Engineer: What surface does this nanobody cover on its target, a nucleoplasmin-like domain-containing protein from Trichomonas vaginalis?

Target: MSVFRMSVQGGQTVPIEFKSFMMVTISKGILLRRPDPSKQVIITIKYTPLPNQTQPQTSETSDILATFEPGKDEVKIENMYYDTMNPKIVVPEGVEIKFEGNFVASESFIDEDEEENDESTETPEDEEDDEFQDEESEA

Starting binder: QVQLVESGGGLVQPGRSLRLSCAASGYSFGFAYMAWYRQAPGKQRELVASILAFNKTDYADSVKGRFTISRDNGKNTVYLQMNSLKPEDTAVYYCNVGVNTYWGQGTQVTVSS

The two are predicted to dock like this:
């Protein structure tokens, strides 16, 4: 399991870079700078929802990713995005923010079952913090 | 540039099987969402089957129990095993990767006696 970290300065719409991973969970937002200490800061995310049988075609939409009330610069987030959703974080002017979470490797997609190493879904590491980064960009 | 190459279509008798393949190239990471759609003459394109990271699958009711979607992440390839084919399965089948983003050219499946 690899640590996700992303720092964004304001006035940008920044795509999440998945590298070789297929999914990211975002678990925490930490507001580093706000333009007005008396006002809330709202961070939004744009993404394309996955199709399903009820909606076999979808288009890009926006949701609130995090809301920081005055005096509260750290929030818990419980959001998950796949690479095919093309998620992009929208950060207002004057805001500086850091996000934390985890990239998740896919489970086995190969039909063959002859794998004795348990390197995938049962990652034995209890890596808290991010010192065990699973390759942030390889391409 | 992502390119999708579909194969495996053809003309078969009812009750037979076909296996479709769609290989994706030109991309440096895996695709969490891959799907097969189909479009019969005079009808709208419909979602036949989809597969998500961690092998979660979804199927149209008309194909449940007969079709199986699978993927090989090492080859960035998605498959559709179509068993017990019926004339109403006749359509052009399209591979879709990256939600509304990349489409194959389609492969014809014709089921007739």
């Amino acid at each position: 399991m690899s640590v996700f970290r992303m720092s964004v300065q304001g006035g940008q719409t920044v795509p999440i870079e998945f590298k070789s991973f297929m999914m990211v969970t975002i678990s925490k937002g930490i507001l580093l700078r706000r333009p007005d200490p008396s006002k809330q800061v709202i961070i939004t995310i744009k993404y394309t929802p996955l199709p399903n049988q009820t909606q076999p075609q979808t288009s890009e939409t926006s949701d609130i990713l995090a809301t920081f009330e005055p005096g509260k610069d750290e929030v818990k987030i419980e959001n998950m995005y796949y690479d095919t959703m093309n998620p992009k974080i929208v950060v207002p002017e004057g805001v500086e923010i850091k996000f934390e979470g985890n990239f998740v490797a896919s489970e086995s997609f190969i039909d063959e079952d002859e794998e004795e190493n348990d390197e995938s879904t049962e990652t034995p590491e209890d890596e808290e913090d991010d010192e065990f980064q699973d390759e942030e960009s390889e391409a | 540039q992502v390119q999708l190459v579909e194969s495996g279509g053809g003309l078969v008798q009812p009750g037979r099987s076909l296996r479709l393949s769609c290989a994706a190239s030109g991309y440096s990471f895996g695709f969490a969402y891959m799907a097969w759609y189909r479009q019969a003459p005079g009808k709208q394109r419909e979602l036949v089957a989809s597969i998500l990271a961690f092998n979660k699958t979804d199927y149209a009711d008309s194909v449940k129990g007969r079709f199986t979607i699978s993927r090989d992440n090492g080859k960035n390839t998605v498959y559709l095993q179509m068993n017990s084919l019926k004339p109403e399965d006749t359509a052009v089948y399209y591979c879709n990767v990256g939600v509304n983003t990349y489409w194959g050219q389609g492969t014809q499946v014709t089921v007739s006696s």

Analyst: It covers a patch of loops, short helices and a bit of strand, including target M22, L50, P51, Y82, T84 and F109. Numbering runs sequentially along each chain, without an antibody scheme. Every structure and binding effect here is a prediction, not a measurement.

Engineer: Would changing the binder's Y to F at position 33, L to K at 52 and N to F at 100 mature affinity?

Analyst: No, predicted affinity erodes badly, and the mutant has no reliable pose. In the parent sequence, Y33 in CDR1 and L52 in CDR2 both lie against target L50, while N100 in CDR3 hydrogen-bonds to the backbone of target T58. Burying a charge or losing that bond could be costly, but the effects are inseparable.

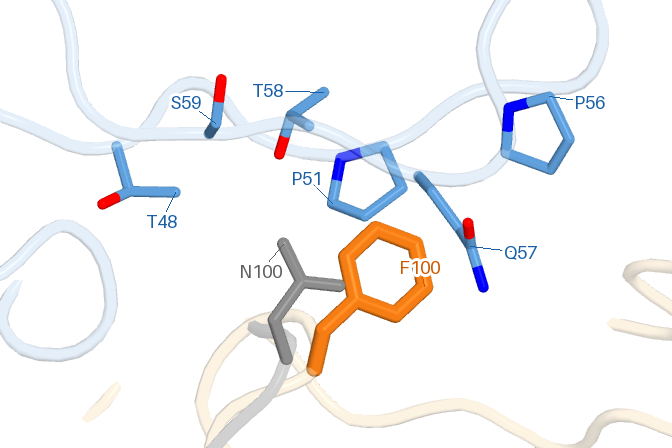
N to F at 100, overlaid on the parent's pose near target P56 and T58, with the old side chain gray, the new one orange and target residues blue. Only one of the repeated predictions is pictured each time, with dashes for its possible hydrogen bonds; a bond that most other predictions lack is treated as absent in the text.

Engineer: Would F to L at 29, Y to L at 59 and G to Y at 98 hurt binding?

Analyst: Yes, they're predicted to hurt, and the pose becomes uncertain. Binder F29 rests on target K19 and S20, while Y59 and G98 only graze the target. Tyrosine may be too bulky beside target T84, where the glycine sits.

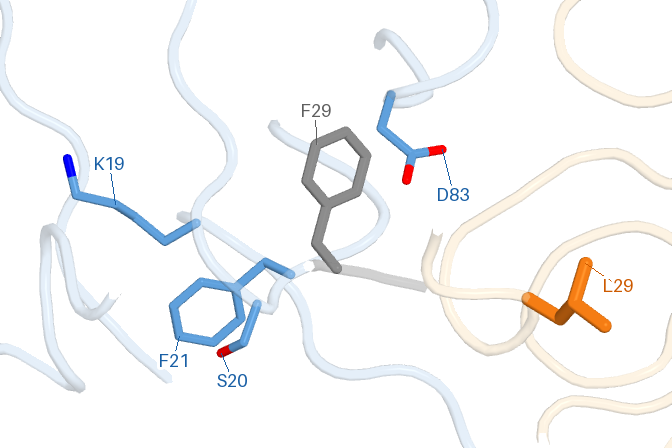
F to L at 29, overlaid on the parent's pose near target K19 and S20.

Engineer: What do F to Y at 29, A to F at 32 and F to Y at 54 do to affinity?

Analyst: They raise it in the prediction, so this becomes the parent sequence. In CDR1, F32 keeps alanine's contacts with target M22 and Y82 and its backbone hydrogen bond to D83, and adds L50 and F109. As the pose shifts, Y54 trades target M23 and V104 for F109, Y29 keeps only S20, and binder L52 loses its packing. Extra hydrophobic burial may help, though no mutation earns individual credit.

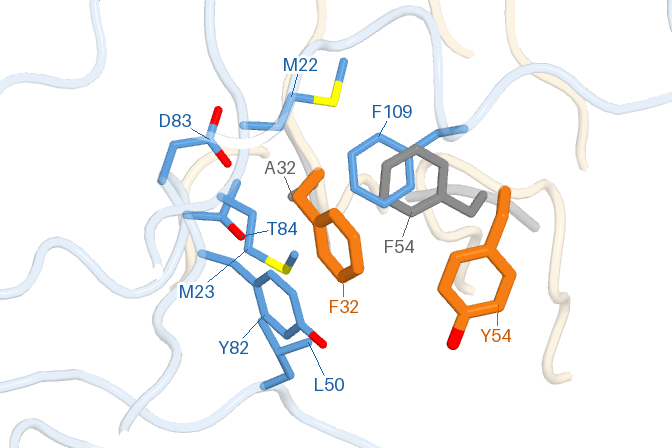
F to Y at 54 and A to F at 32, near target M22, Y82 and F109.

Engineer: What happens to binding with G to T at 30, F to P at 32 and Y to F at 54?

Analyst: It likely drops sharply, with no dependable pose. Proline removes the ring at 32 and constrains a backbone that bonds to target D83, making it a plausible culprit.

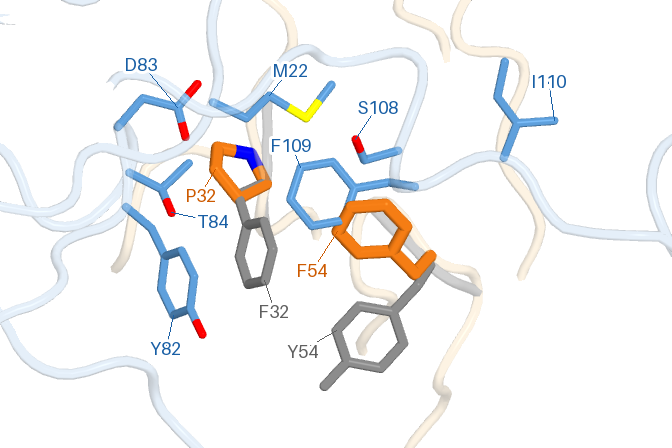
Y to F at 54 and F to P at 32, overlaid on the parent's pose near target D83 and F109.

Engineer: Does A to T at 53 undermine what the parent sequence does well?

Analyst: Yes, severely, according to the prediction, and no clear pose emerges. This CDR2 alanine sits against target M22 and F109, as does binder F32, so a branched side chain may lack room here.

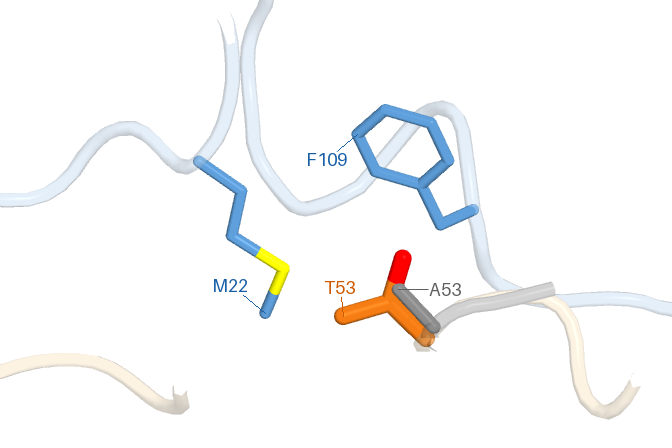
A to T at 53, overlaid on the parent's pose near target M22 and F109.

Engineer: Would F to P at 32, A to G at 53 and V to A at 99 count as affinity-maturing?

Analyst: No, modelled affinity falls steeply, and placement is uncertain. All three remove nonpolar bulk, including the CDR3 valine that covers target T48, L50, P51 and T84.

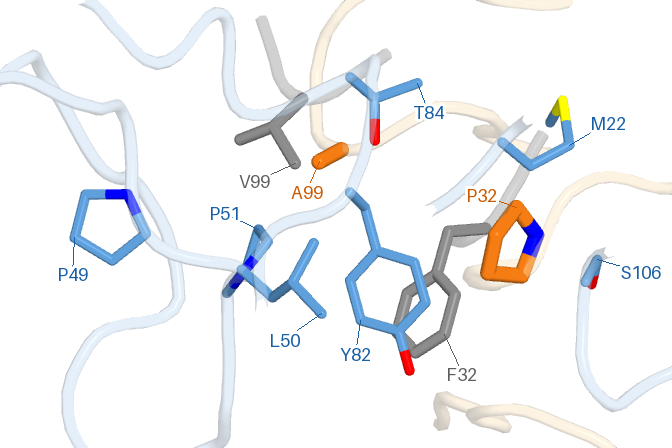
F to P at 32 and V to A at 99, near target L50, P51 and Y82.

Engineer: Would Y to Q at 29, F to M at 31 and Y to E at 33 weaken its grip?

Analyst: Yes, the predicted damage is large, with no trustworthy pose. CDR1 loses three rings, which lay on target S20, on T84, and across L50, P51 and T84, respectively. Glutamate seems a poor match for that last, mostly nonpolar surface.

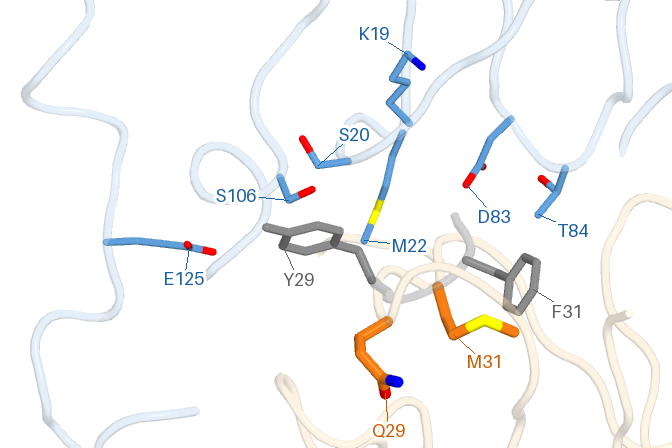
Y to Q at 29 and F to M at 31, overlaid on the parent's pose near target S20 and T84.

Engineer: What do Y to L at 29, Y to H at 59 and V to P at 99 do to affinity?

Analyst: They lower predicted affinity greatly and leave the pose unresolved. Proline may distort CDR3 where valine meets target L50 and P51, though losing the ring against target S20 could also matter.

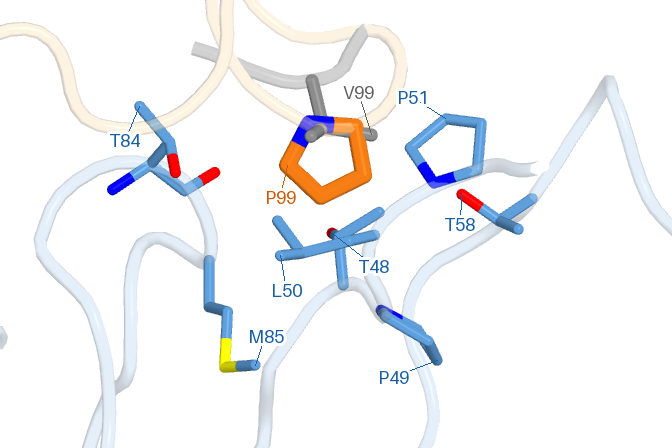
V to P at 99, overlaid on the parent's pose near target L50, P51 and T84.

Engineer: What happens to binding with A to F at 53?

Analyst: It likely goes down. The ring keeps target M22 and F109 and adds S106, while the pose shifts and binder Y29 regains target K19. Those added contacts don't explain the decline.

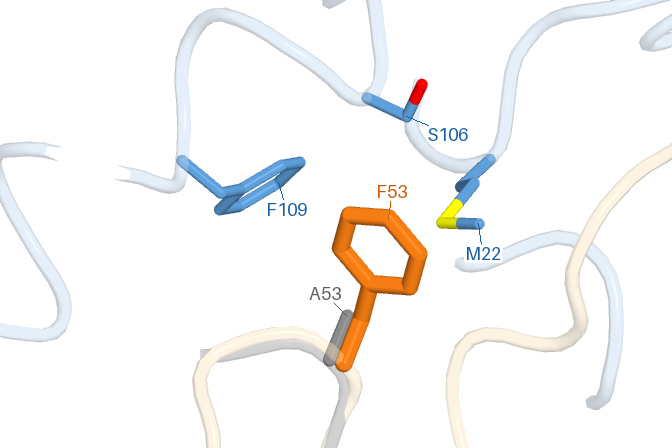
A to F at 53 near target M22, S106 and F109, with the old binder laid onto the new pose.

Engineer: Do F to P at 32, Y to F at 54 and V to A at 99 undermine the parent sequence?

Analyst: Yes, heavily, in a prediction that yields no firm pose. Smaller side chains at 32 and 99 probably strip cover from target L50, and proline again threatens the bond to target D83.

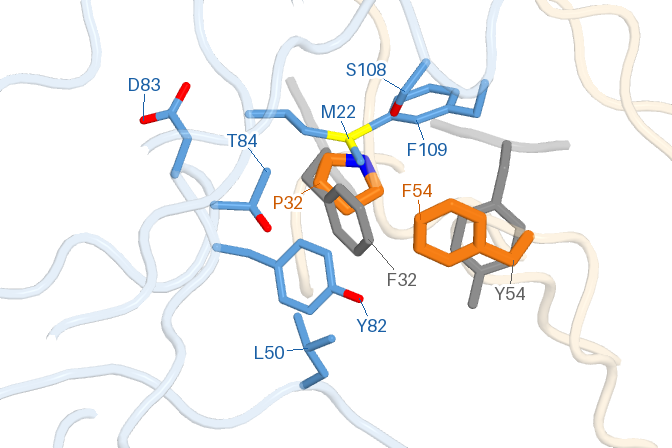
F to P at 32 and Y to F at 54, near target L50, D83 and F109.

Engineer: Would F to L at 31, F to M at 32 and Y to D at 33 mature affinity?

Analyst: No, computed affinity erodes sharply, without a credible pose. Three neighboring rings vanish from around target Y82 and T84, and aspartate would bring charge toward target L50 and P51.

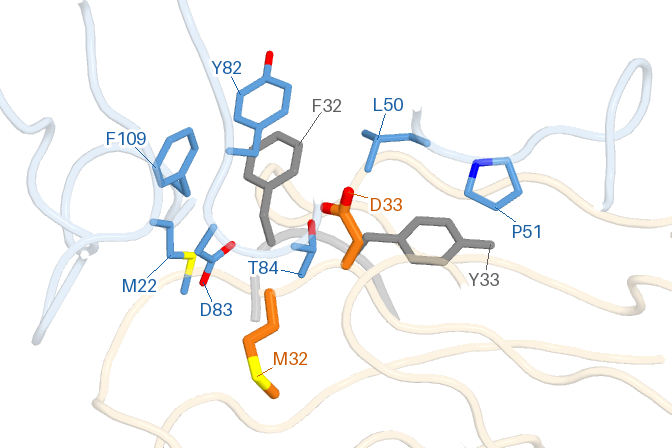
F to M at 32 and Y to D at 33, overlaid on the parent's pose near target L50, P51 and Y82.

Engineer: Would F to H at 32 alone hurt binding?

Analyst: Yes, it's predicted to hurt a great deal, and the pose is doubtful. Phenylalanine sits among target M22, L50, Y82 and F109, which probably offer histidine's polar nitrogens little compensation for burial.

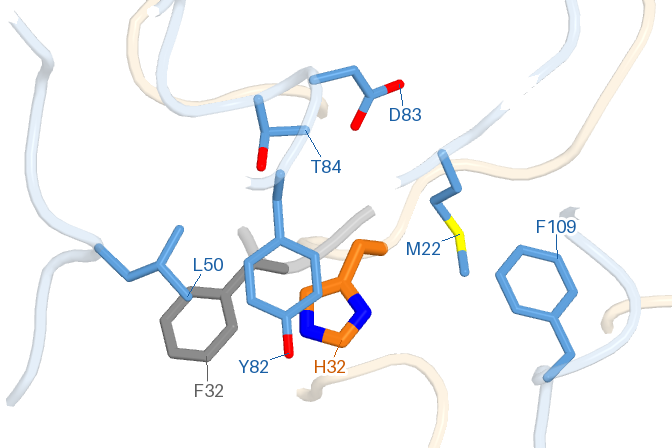
F to H at 32, near target M22, L50, Y82 and F109.

Engineer: What do G to T at 30, F to A at 32 and G to P at 98 do to affinity?

Analyst: They raise predicted affinity, giving a new parent sequence. A32 releases target L50 and F109 but keeps M22, Y82 and the D83 bond. Where glycines made glancing contact, T30 now meets target M22, and P98 covers T48, L50, P51 and T84. In the shifted pose, binder Y33 bonds to the backbone of target P51, L52 regains target Y82, and Y54 reaches target M22. Replacing glycines may also stiffen the loops, but the gain belongs to the set.

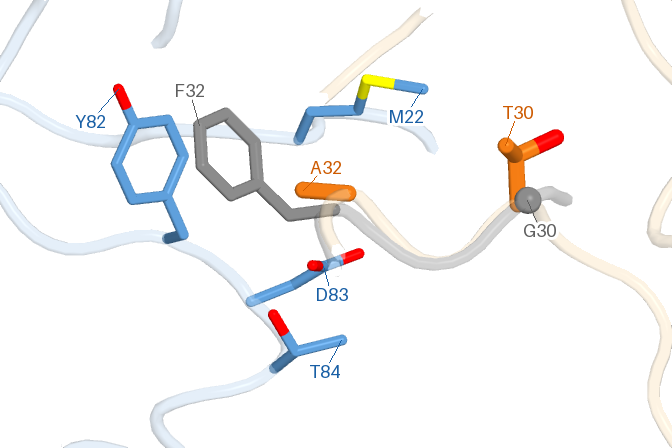
F to A at 32 and G to T at 30 near target M22 and Y82, with the old binder laid onto the new pose.

Engineer: What happens to binding with A to T at 53 in this background?

Analyst: It likely goes up, and the mutation is carried forward. Alanine now only brushes target M22, whereas threonine settles against M22 and F109. The same mutation fared far worse earlier, so perhaps removing binder F32, or the shift in pose, opens room for it.

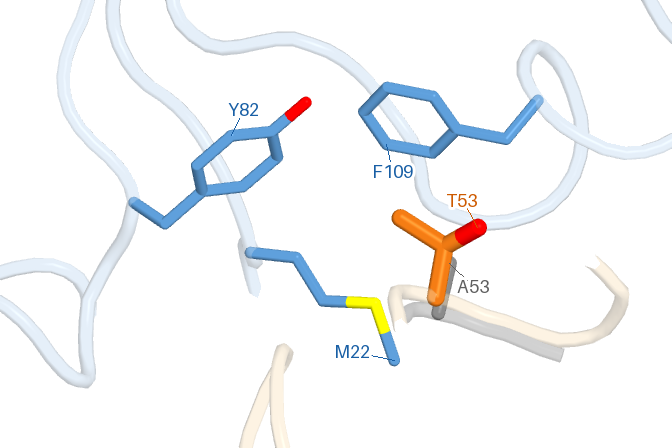
A to T at 53 near target M22 and F109, with the old binder laid onto the new pose.

Engineer: Do F to R at 31, Y to S at 59 and V to H at 97 undermine that parent sequence?

Analyst: Yes, predicted binding weakens. R31 only skims target T84, where phenylalanine sat snugly, while positions 59 and 97 keep similar contacts. The pose moves, pulling binder Y29 off target K19 and S20, and Y54 off target I110. That lost packing may explain the decline.

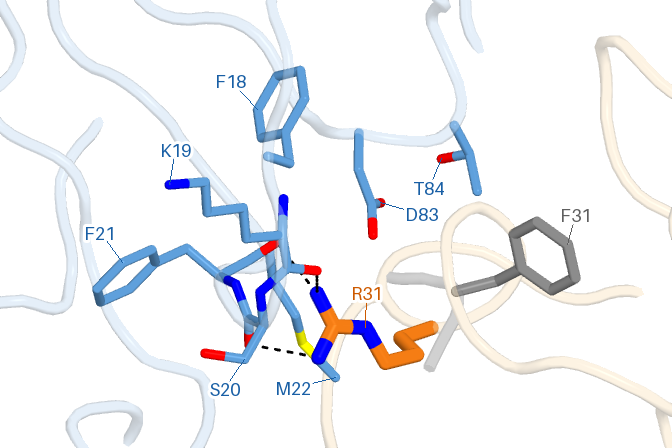
F to R at 31, near target M22, D83 and T84.

Engineer: Would A to P at 32, Y to F at 54 and D to N at 58 be affinity-maturing?

Analyst: No, predicted affinity drops far, with no settled pose. Binder Y54 lies on target M22 and I110, and D58 hardly reaches target Q53. Every mutant with proline at 32 fares very poorly, suggesting backbone disruption near target D83, though proline never appears alone.

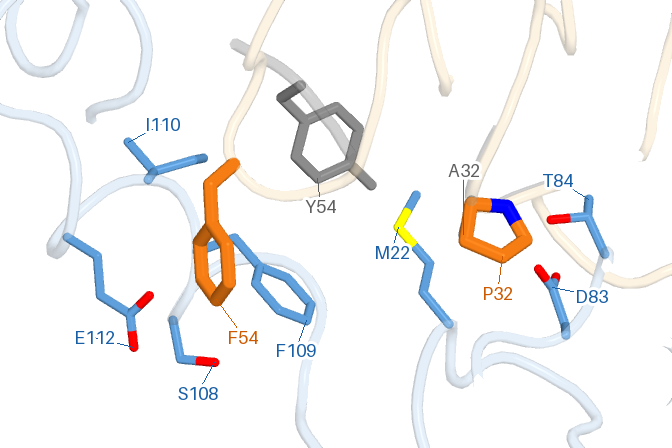
Y to F at 54 and A to P at 32, overlaid on the parent's pose near target M22, D83 and I110.

Engineer: Which design comes out best overall?

Analyst: The one carrying Y29, T30, T53, Y54 and P98, with alanine restored at 32. It is predicted to bind far better than the start, with a confidently modelled interface.

Final binder: QVQLVESGGGLVQPGRSLRLSCAASGYSYTFAYMAWYRQAPGKQRELVASILTYNKTDYADSVKGRFTISRDNGKNTVYLQMNSLKPEDTAVYYCNVPVNTYWGQGTQVTVSS

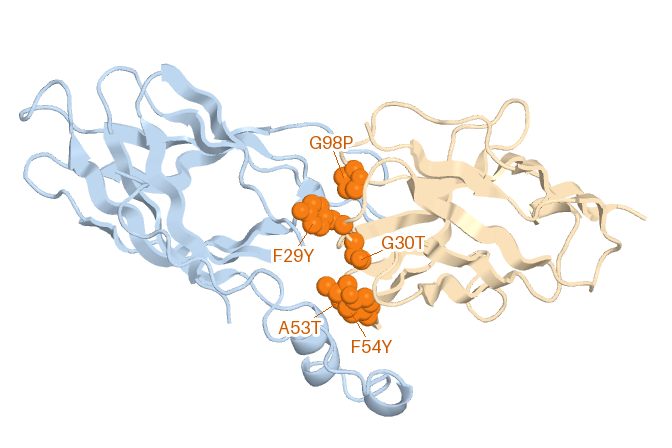
The final complex, with the target pale blue, the binder pale orange and side chains that differ from the start as orange spheres.

Engineer: So what does this target want from a binder?

Analyst: The predictions favor close, largely nonpolar packing on two patches. Around target L50, P51 and T84, they favor binder rings at 31 and 33, proline at 98 and valines at 97 and 99. Around target M22, Y82 and F109, they favor leucine at 52 and compact side chains: threonine at 30, alanine at 32 with its backbone bond to target D83, and threonine at 53 alongside that alanine. Tyrosines at 29 and 54 cover the edges.

They disfavor histidine at 32 and bulk at 53 beside a ring at 32. On the weaker evidence of combined mutations, they also disfavor proline at 32 or 99 and charges at 31, 33 or 52.